A nanobody against plant pre-mRNA-splicing factor 38, one mutation at a time

Target, pre-mRNA-splicing factor 38 from green plants (Viridiplantae): MEIYGSNTTYNLENVLRQNILGSDYYRQTCTSLNNWSDIVDEIYENVDHVEPWMSGNARGASSAFCLLHRLFTLKLNPKQIKDMLDHRDSPYIRAVGFLYLRYVADPKTLWSWCALYVKDQEMFAPSGPEQKEVTMGDYVRDLLLSQVGCS

Starting binder, a 125-residue nanobody (VHH): QVQLQESGGGLVQAGGSLRLSCTTSGFTFGTYVISWFRQAPGEEREFVGEIKTFGDGTRYADSVKGRFTISRDNAKNTFYLQMNSLKTEDTAVYYCARHDGIFFGGGIPELYDPWGQGTQVTVSS

Modelled complex:
Amino acid sequence: MEIYGSNTTYNLENVLRQNILGSDYYRQTCTSLNNWSDIVDEIYENVDHVEPWMSGNARGASSAFCLLHRLFTLKLNPKQIKDMLDHRDSPYIRAVGFLYLRYVADPKTLWSWCALYVKDQEMFAPSGPEQKEVTMGDYVRDLLLSQVGCS
Amino acid sequence: QVQLQESGGGLVQAGGSLRLSCTTSGFTFGTYVISWFRQAPGEEREFVGEIKTFGDGTRYADSVKGRFTISRDNAKNTFYLQMNSLKTEDTAVYYCARHDGIFFGGGIPELYDPWGQGTQVTVSS
């Protein structure tokens, strides 16, 4: 799939992008993940929220956004994206798939893909296990209607 | 144009409680985050906590966790900071600020626009 907008920043806000690239997790773990399957496995094992920043007083980019950046560098094909959106074992893999589209899909592609999921009833906590759950459909609807740092 | 106005500041004894309000006007549609920051004289702004309009998610700085609670009244476009068990260290000017989108701002002041003008909280011993 072609990257819409910037092929160098992936339309990430500059402060966030700098924190991703400078983090130990990105430099040590994410760069060692060489394909889509390894990245998806890492999301399954280690991602429990899809905020751009670490929770609590910790400062820095989240594991979810470090892995999302790694996925941008691979330039996913439509089947890889579809398999993430329909993933049966982790709502966080699904959420990262929708974030991929929100950041780098052109607006028509974004709407045509995401509109299929706006009534999806799977419950999850996008901000972490101690936070309120929402439906995947509500999460997707808000991605479509919100600004996520695109410039 | 979105504008924010804090209110509810004042003088309170240590151990007491106070509720601050942040009222939004000139509101745009969509999802956003309201954060509370504070600044004591001669110090940098310190993140206190924030609330998302999506999913009502909240997060707090460790220094206030368990004592402060952020909530909202969607009908009034108003957000509240309930401060309990106040300490003299909580004395500061309190600001609310807005970050557009579905994500927390991470306590990074540059990600928030606009800011309120602030309300003074003074905790006496």

The site consists mostly of loops, with some helical surface. The nanobody's CDR2 meets target Glu51, Gly56 and the region from Ser127 to Asp142, while framework Asp62 reaches target Asn57. CDR3 covers a more hydrophobic area that includes target Val15, Pro52, Trp53, Phe65, Leu99, Leu143 and Val148. Numbering runs sequentially along each chain and follows no antibody scheme.

All structures and outcomes here are predictions from a structural model, plausible but untested by experiment. Each step makes one mutation in the parent, meaning the best design so far, and is judged against it.

Step 1. Mutating Arg59 to Lys in CDR2 leaves the ranking about the same. The arginine hydrogen-bonds to the backbone of target Gly56, whereas the lysine bonds to the backbone of target Met54 and rests against Gly56. Both side chains are long, positive hydrogen-bond donors, so one backbone contact probably stands in for the other. The parent keeps Arg59.

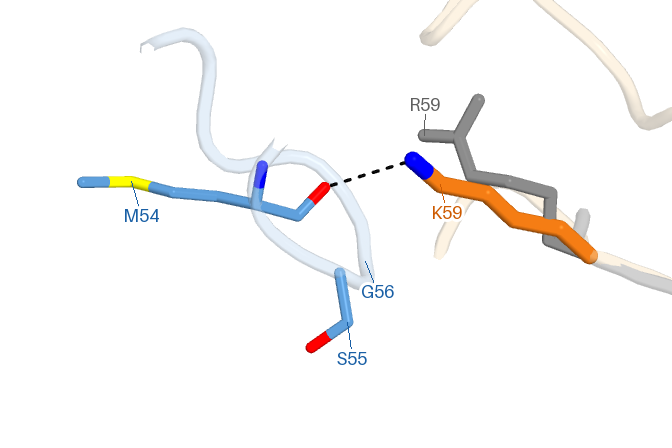
Binder Arg59 to Lys, with the old side chain in gray, the new one in orange, and target Met54, Ser55 and Gly56 in blue. Dashes in these pictures mark polar contacts in a single prediction; the discussion ignores those that don't recur across predictions.

Step 2. Phe103 to Ser, in CDR3, scores far below the parent. The phenylalanine sits among target Glu51, Pro52, Phe65, Leu99 and Val148, a largely nonpolar pocket. The variant has no reliably predicted binding mode, so its contacts are unknown, but a small polar serine would presumably leave that space unfilled. Phe103 stays.

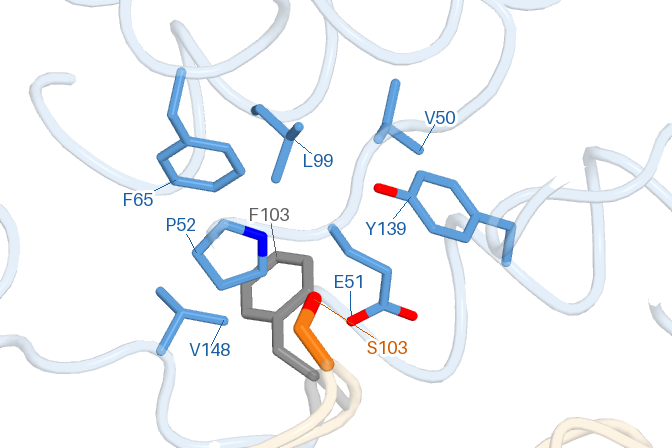
Binder Phe103 to Ser, overlaid on the parent's pose, among target residues including Pro52, Phe65, Leu99 and Val148.

Step 3. With Ile102 to Leu in CDR3, predicted affinity is lower. Isoleucine lies against target Leu143. Leucine keeps that contact and adds target Asp142, but the neighboring binder Phe103 loses touch with target Val148. Moving the side-chain branch outward by one carbon may disturb how the loop seats, a reminder to check the neighbors of any mutation. Ile102 is retained.

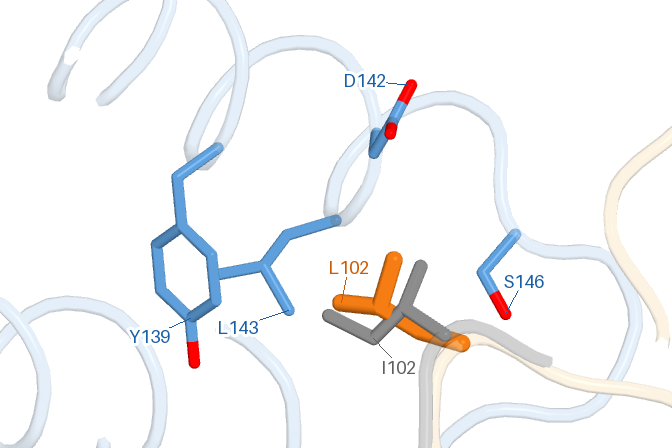
Binder Ile102 to Leu beside target Tyr139, Asp142, Leu143 and Ser146.

Step 4. The CDR3 mutation Phe103 to Tyr ranks far worse and is dropped. Tyrosine only adds a hydroxyl to the ring, yet the model can no longer place the binder with confidence. The pocket around target Phe65 and Leu99 may lack room for that group, or a partner to replace the water it gives up on burial.

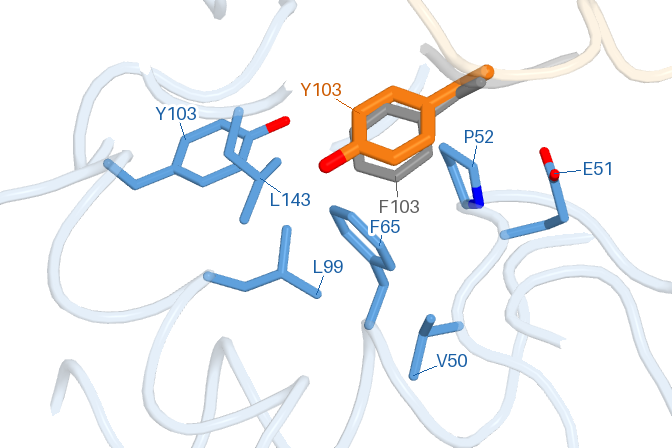
Binder Phe103 to Tyr with target Pro52, Phe65, Leu99 and the target's own Tyr103.

Step 5. Changing Gly106 to Ile in CDR3 gives a design that underperforms in silico by a wide margin. The glycine only grazes target Trp53, and the variant yields no trustworthy complex. Glycine permits backbone angles and close approaches that a branched side chain resists, so its value may lie in shaping the loop. The parent is unchanged.

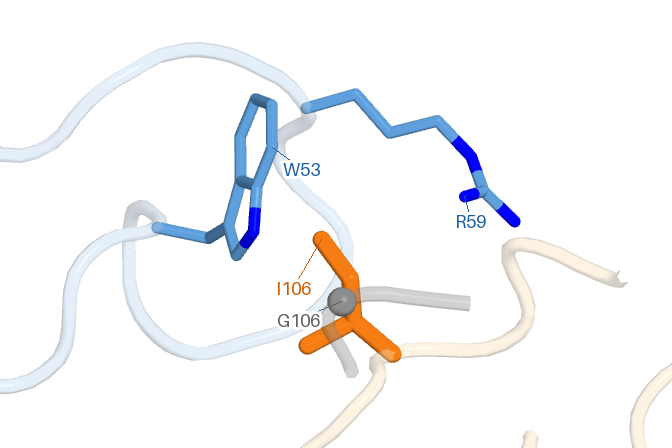
Binder Gly106 to Ile near target Trp53 and Arg59.

Step 6. Lys52 to Phe, in CDR2, makes predicted affinity much lower. The lysine forms a salt bridge with target Glu51 and a hydrogen bond to target Ser127, linking separate loops of the site. A phenyl ring can make neither interaction, which probably explains why the variant's placement is uncertain. Lys52 remains.

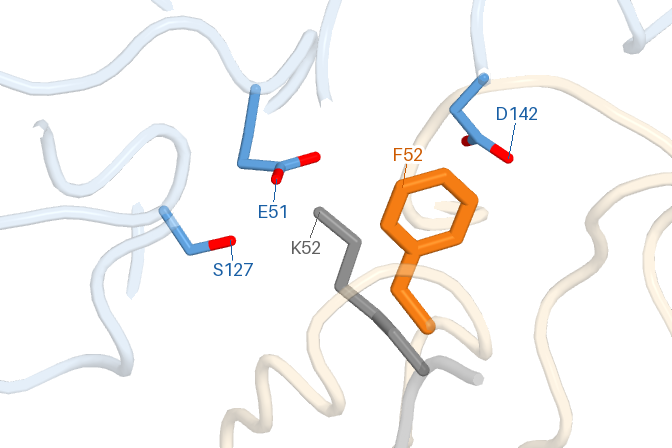
Binder Lys52 to Phe with target Glu51, Ser127 and Asp142.

Step 7. At the same position, Lys52 to His scores far below the parent and is set aside. No dependable pose emerges. Histidine can form hydrogen bonds, but it is shorter than lysine and mostly uncharged at neutral pH, so it is likely a poor partner for target Glu51.

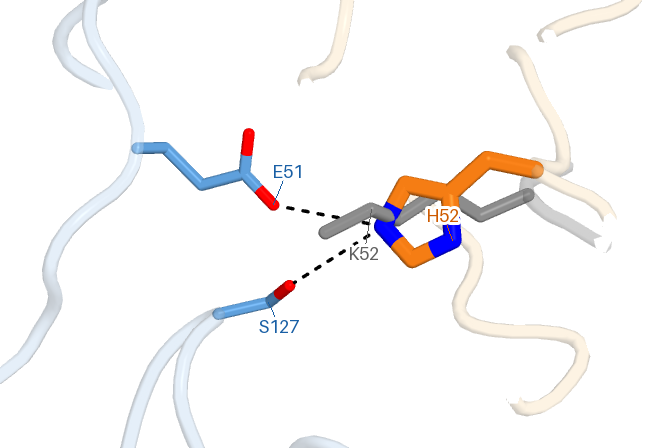
Binder Lys52 to His beside target Glu51 and Ser127.

Step 8. Mutating Lys52 to Glu ranks far worse, and the parent keeps its lysine. The model again fails to settle on a complex. In the parent's arrangement, the new carboxylate would face that of target Glu51, presumably turning an attraction into a repulsion.

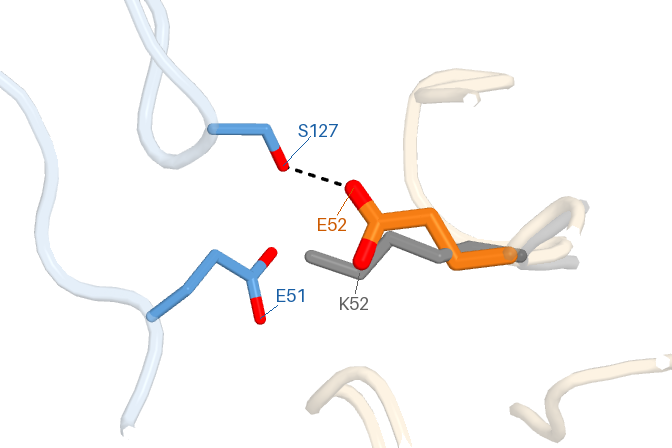
Binder Lys52 to Glu shown with target Glu51 and Ser127.

Step 9. For Phe104 to Arg in CDR3, predicted affinity is far lower. The phenylalanine lies against target Glu51 and hydrogen-bonds to it through its own backbone. Arginine might seem a natural partner for a glutamate, but no credible pose results. Binder Lys52 already pairs with that acid, so another positive charge may add little while the ring's packing is lost. Phe104 stays.

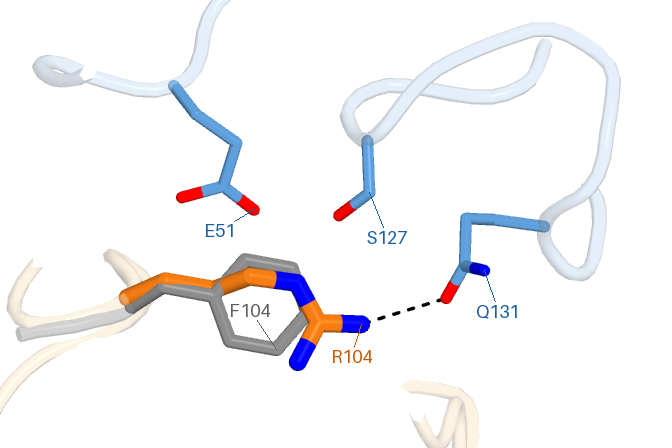
Binder Phe104 to Arg near target Glu51, Ser127 and Gln131.

Step 10. Phe104 to Lys underperforms heavily in silico and is not kept. Its contacts cannot be read with any confidence. Taken with the arginine result, this suggests that a flexible cation cannot replace the ring beside target Glu51, perhaps because the ring also steadies the backbone for its hydrogen bond.

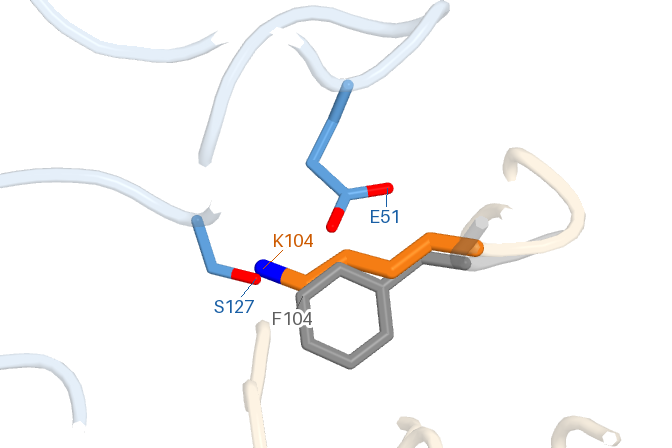
Binder Phe104 to Lys beside target Glu51 and Ser127.

Step 11. With Phe103 to Ile in CDR3, the design ranks far worse, so the parent stands. Isoleucine is hydrophobic, but it is shorter than phenylalanine and branches near the backbone, and the variant finds no convincing fit. Alongside serine and tyrosine, it suggests that the pocket at target Pro52 and Phe65 prefers a side chain that is at once large, flat and nonpolar.

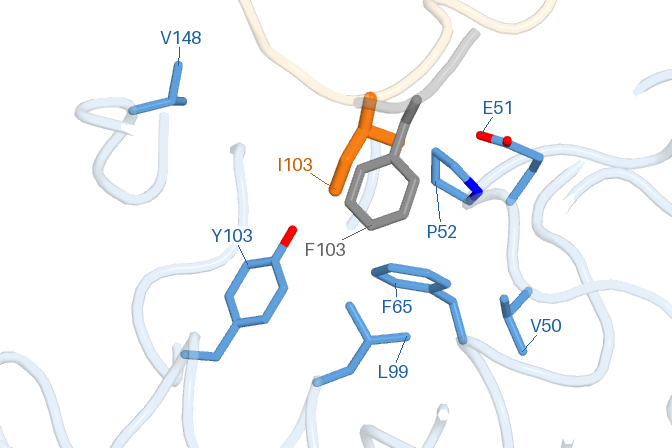
Binder Phe103 to Ile among target residues including Glu51, Pro52, Phe65, Leu99 and Val148.

Step 12. Gly106 to Trp, in CDR3, scores below the parent. A large ring could in principle build on the glycine's marginal contact with target Trp53, but the modelled complex is too uncertain to show this. The penalty is smaller than for isoleucine, a difference the contacts do not explain. Both results fit a position with little tolerance for bulk, and Gly106 is retained.

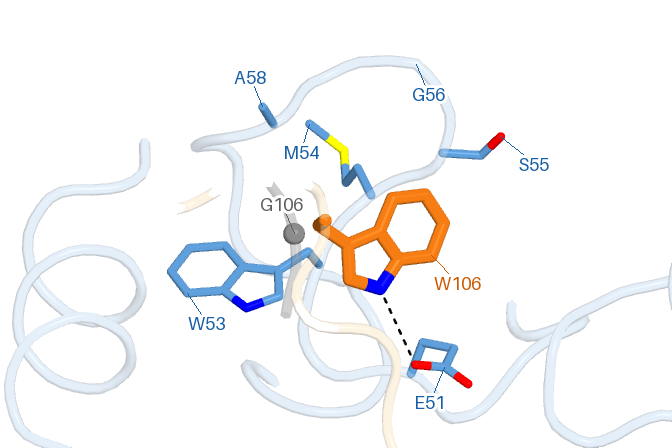
Binder Gly106 to Trp alongside target Glu51, Trp53, Met54, Ser55, Gly56 and Ala58.

Step 13. Changing Phe54 to Ile in CDR2 makes predicted affinity much higher. The phenylalanine touches target Val134, Asp138, Tyr139 and Asp142, while isoleucine keeps only Asp142. Over in CDR3, however, Ile102 gains packing against target Ser146 and Val148. The bulky ring may have held the binder slightly out of position, with the smaller residue letting CDR3 settle in. A residue can thus lose contacts while the design improves. This variant becomes the parent.

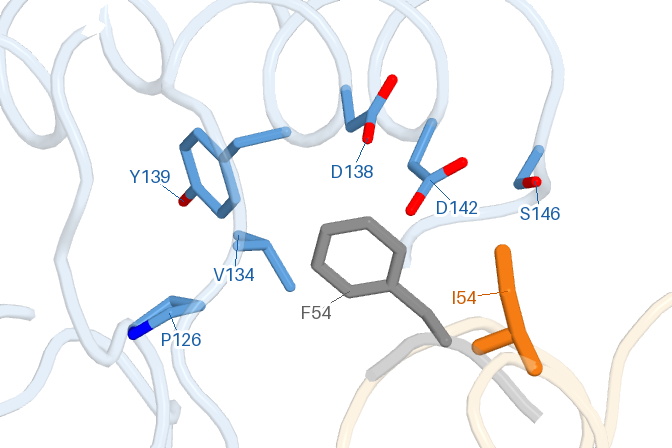
Binder Phe54 to Ile with target residues including Val134, Asp138, Tyr139, Asp142 and Ser146.

Step 14. The CDR2 mutation Gly55 to Tyr outperforms the parent in silico. Where glycine merely brushes target Lys132, tyrosine lies against target Lys132 and Val134 and hydrogen-bonds to target Asp142. It appears well suited to this mixed surface, offering a ring to the valine and the lysine's hydrocarbon stem, and a hydroxyl to the acid. Tyr55 is carried forward with Ile54.

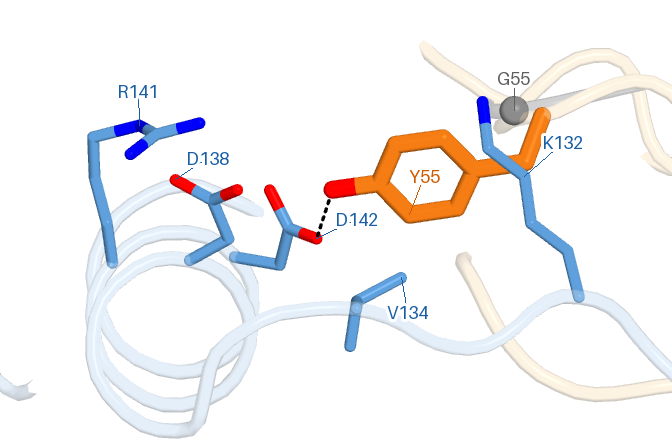
Binder Gly55 to Tyr near target Lys132, Val134, Asp138, Arg141 and Asp142.

Step 15. Lys52 to His, now made alongside Ile54 and Tyr55, ranks far worse than the parent. The salt bridge to target Glu51 and the hydrogen bond to target Ser127 disappear, and histidine makes no consistent contact in their place. Binder Phe103 also changes partners, gaining target Glu51 and Leu99 relative to the current parent but losing Val148. The nearby CDR2 mutations apparently do not make the lysine dispensable, and it stays.

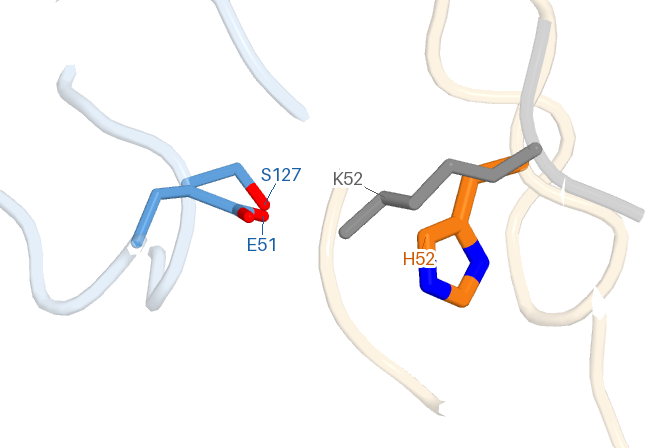
Binder Lys52 to His in the Ile54 and Tyr55 background, with target Glu51 and Ser127.

Step 16. With Leu111 to Val in CDR3, the design scores above the parent. The leucine contacts target Glu13, Val15 and Trp53, and valine retains only Trp53. In exchange, binder Glu110 comes to rest on target Val15, and framework Asp62 gains a hydrogen bond to target Asn57 that the parent lacks. As at position 54, a smaller side chain may let other parts of the binder fit better. Val111 joins the parent.

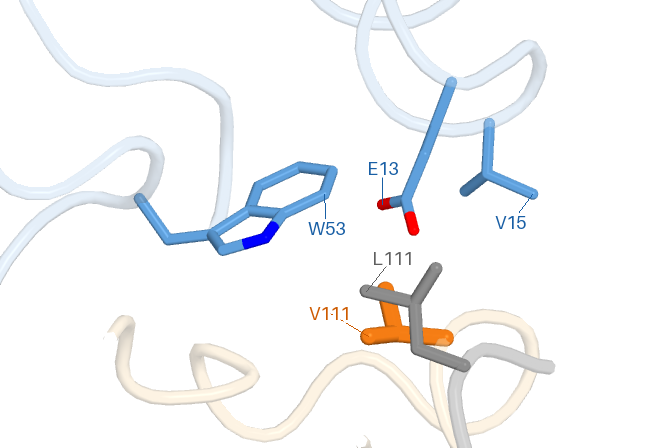
Binder Leu111 to Val beside target Glu13, Val15 and Trp53.

Step 17. Mutating Tyr55 to Phe in CDR2 gives lower predicted affinity. Tyrosine packs against target Lys132, Val134 and Asp142 and hydrogen-bonds to Asp142, whereas phenylalanine keeps only the Val134 contact. Binder Ile102 also loses its contact with target Asp142. Since the side chains differ only by a hydroxyl, this step isolates that group, which probably anchors the ring through its hydrogen bond. Tyr55 is kept.

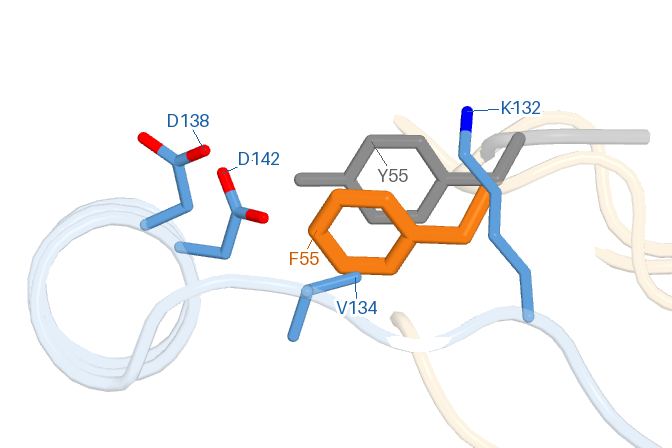
Binder Tyr55 to Phe with target Lys132, Val134, Asp138 and Asp142.

The best design of the series combines Phe54 to Ile, Gly55 to Tyr and Leu111 to Val. It ranks far better than the starting binder, and its interface is predicted with confidence.

Its sequence: QVQLQESGGGLVQAGGSLRLSCTTSGFTFGTYVISWFRQAPGEEREFVGEIKTIYDGTRYADSVKGRFTISRDNAKNTFYLQMNSLKTEDTAVYYCARHDGIFFGGGIPEVYDPWGQGTQVTVSS

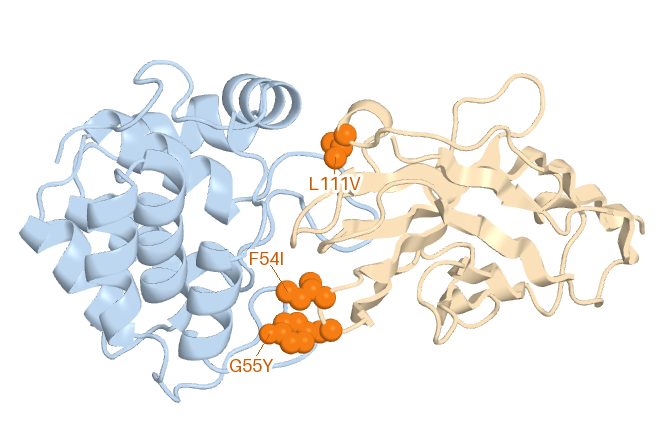
The whole final complex, with the target in pale blue, the binder in pale orange, and binder Ile54, Tyr55 and Val111 as orange spheres.

Against this target, the predictions favor an interface built on binder Lys52, Phe103 and Phe104. Position 52 calls for a long, positive side chain that reaches target Glu51 and Ser127. Position 103 suits a plain phenyl ring against target Pro52, Phe65 and Val148, and position 104 a ring lying along target Glu51. Around this core, the model prefers tyrosine at 55 for its hydrogen bond to target Asp142, isoleucine over leucine at 102, and compact branched residues, Ile54 and Val111, against target Asp142 and Trp53 respectively. Binder position 59 accepts either arginine or lysine.

The predictions argue against removing or reversing the charge at binder position 52, replacing or hydroxylating the ring at 103, putting a cation at 104, and adding bulk at Gly106. They also disfavor the larger residues tried at 54 and 111, which touch more of the target locally but appear to cost contacts elsewhere.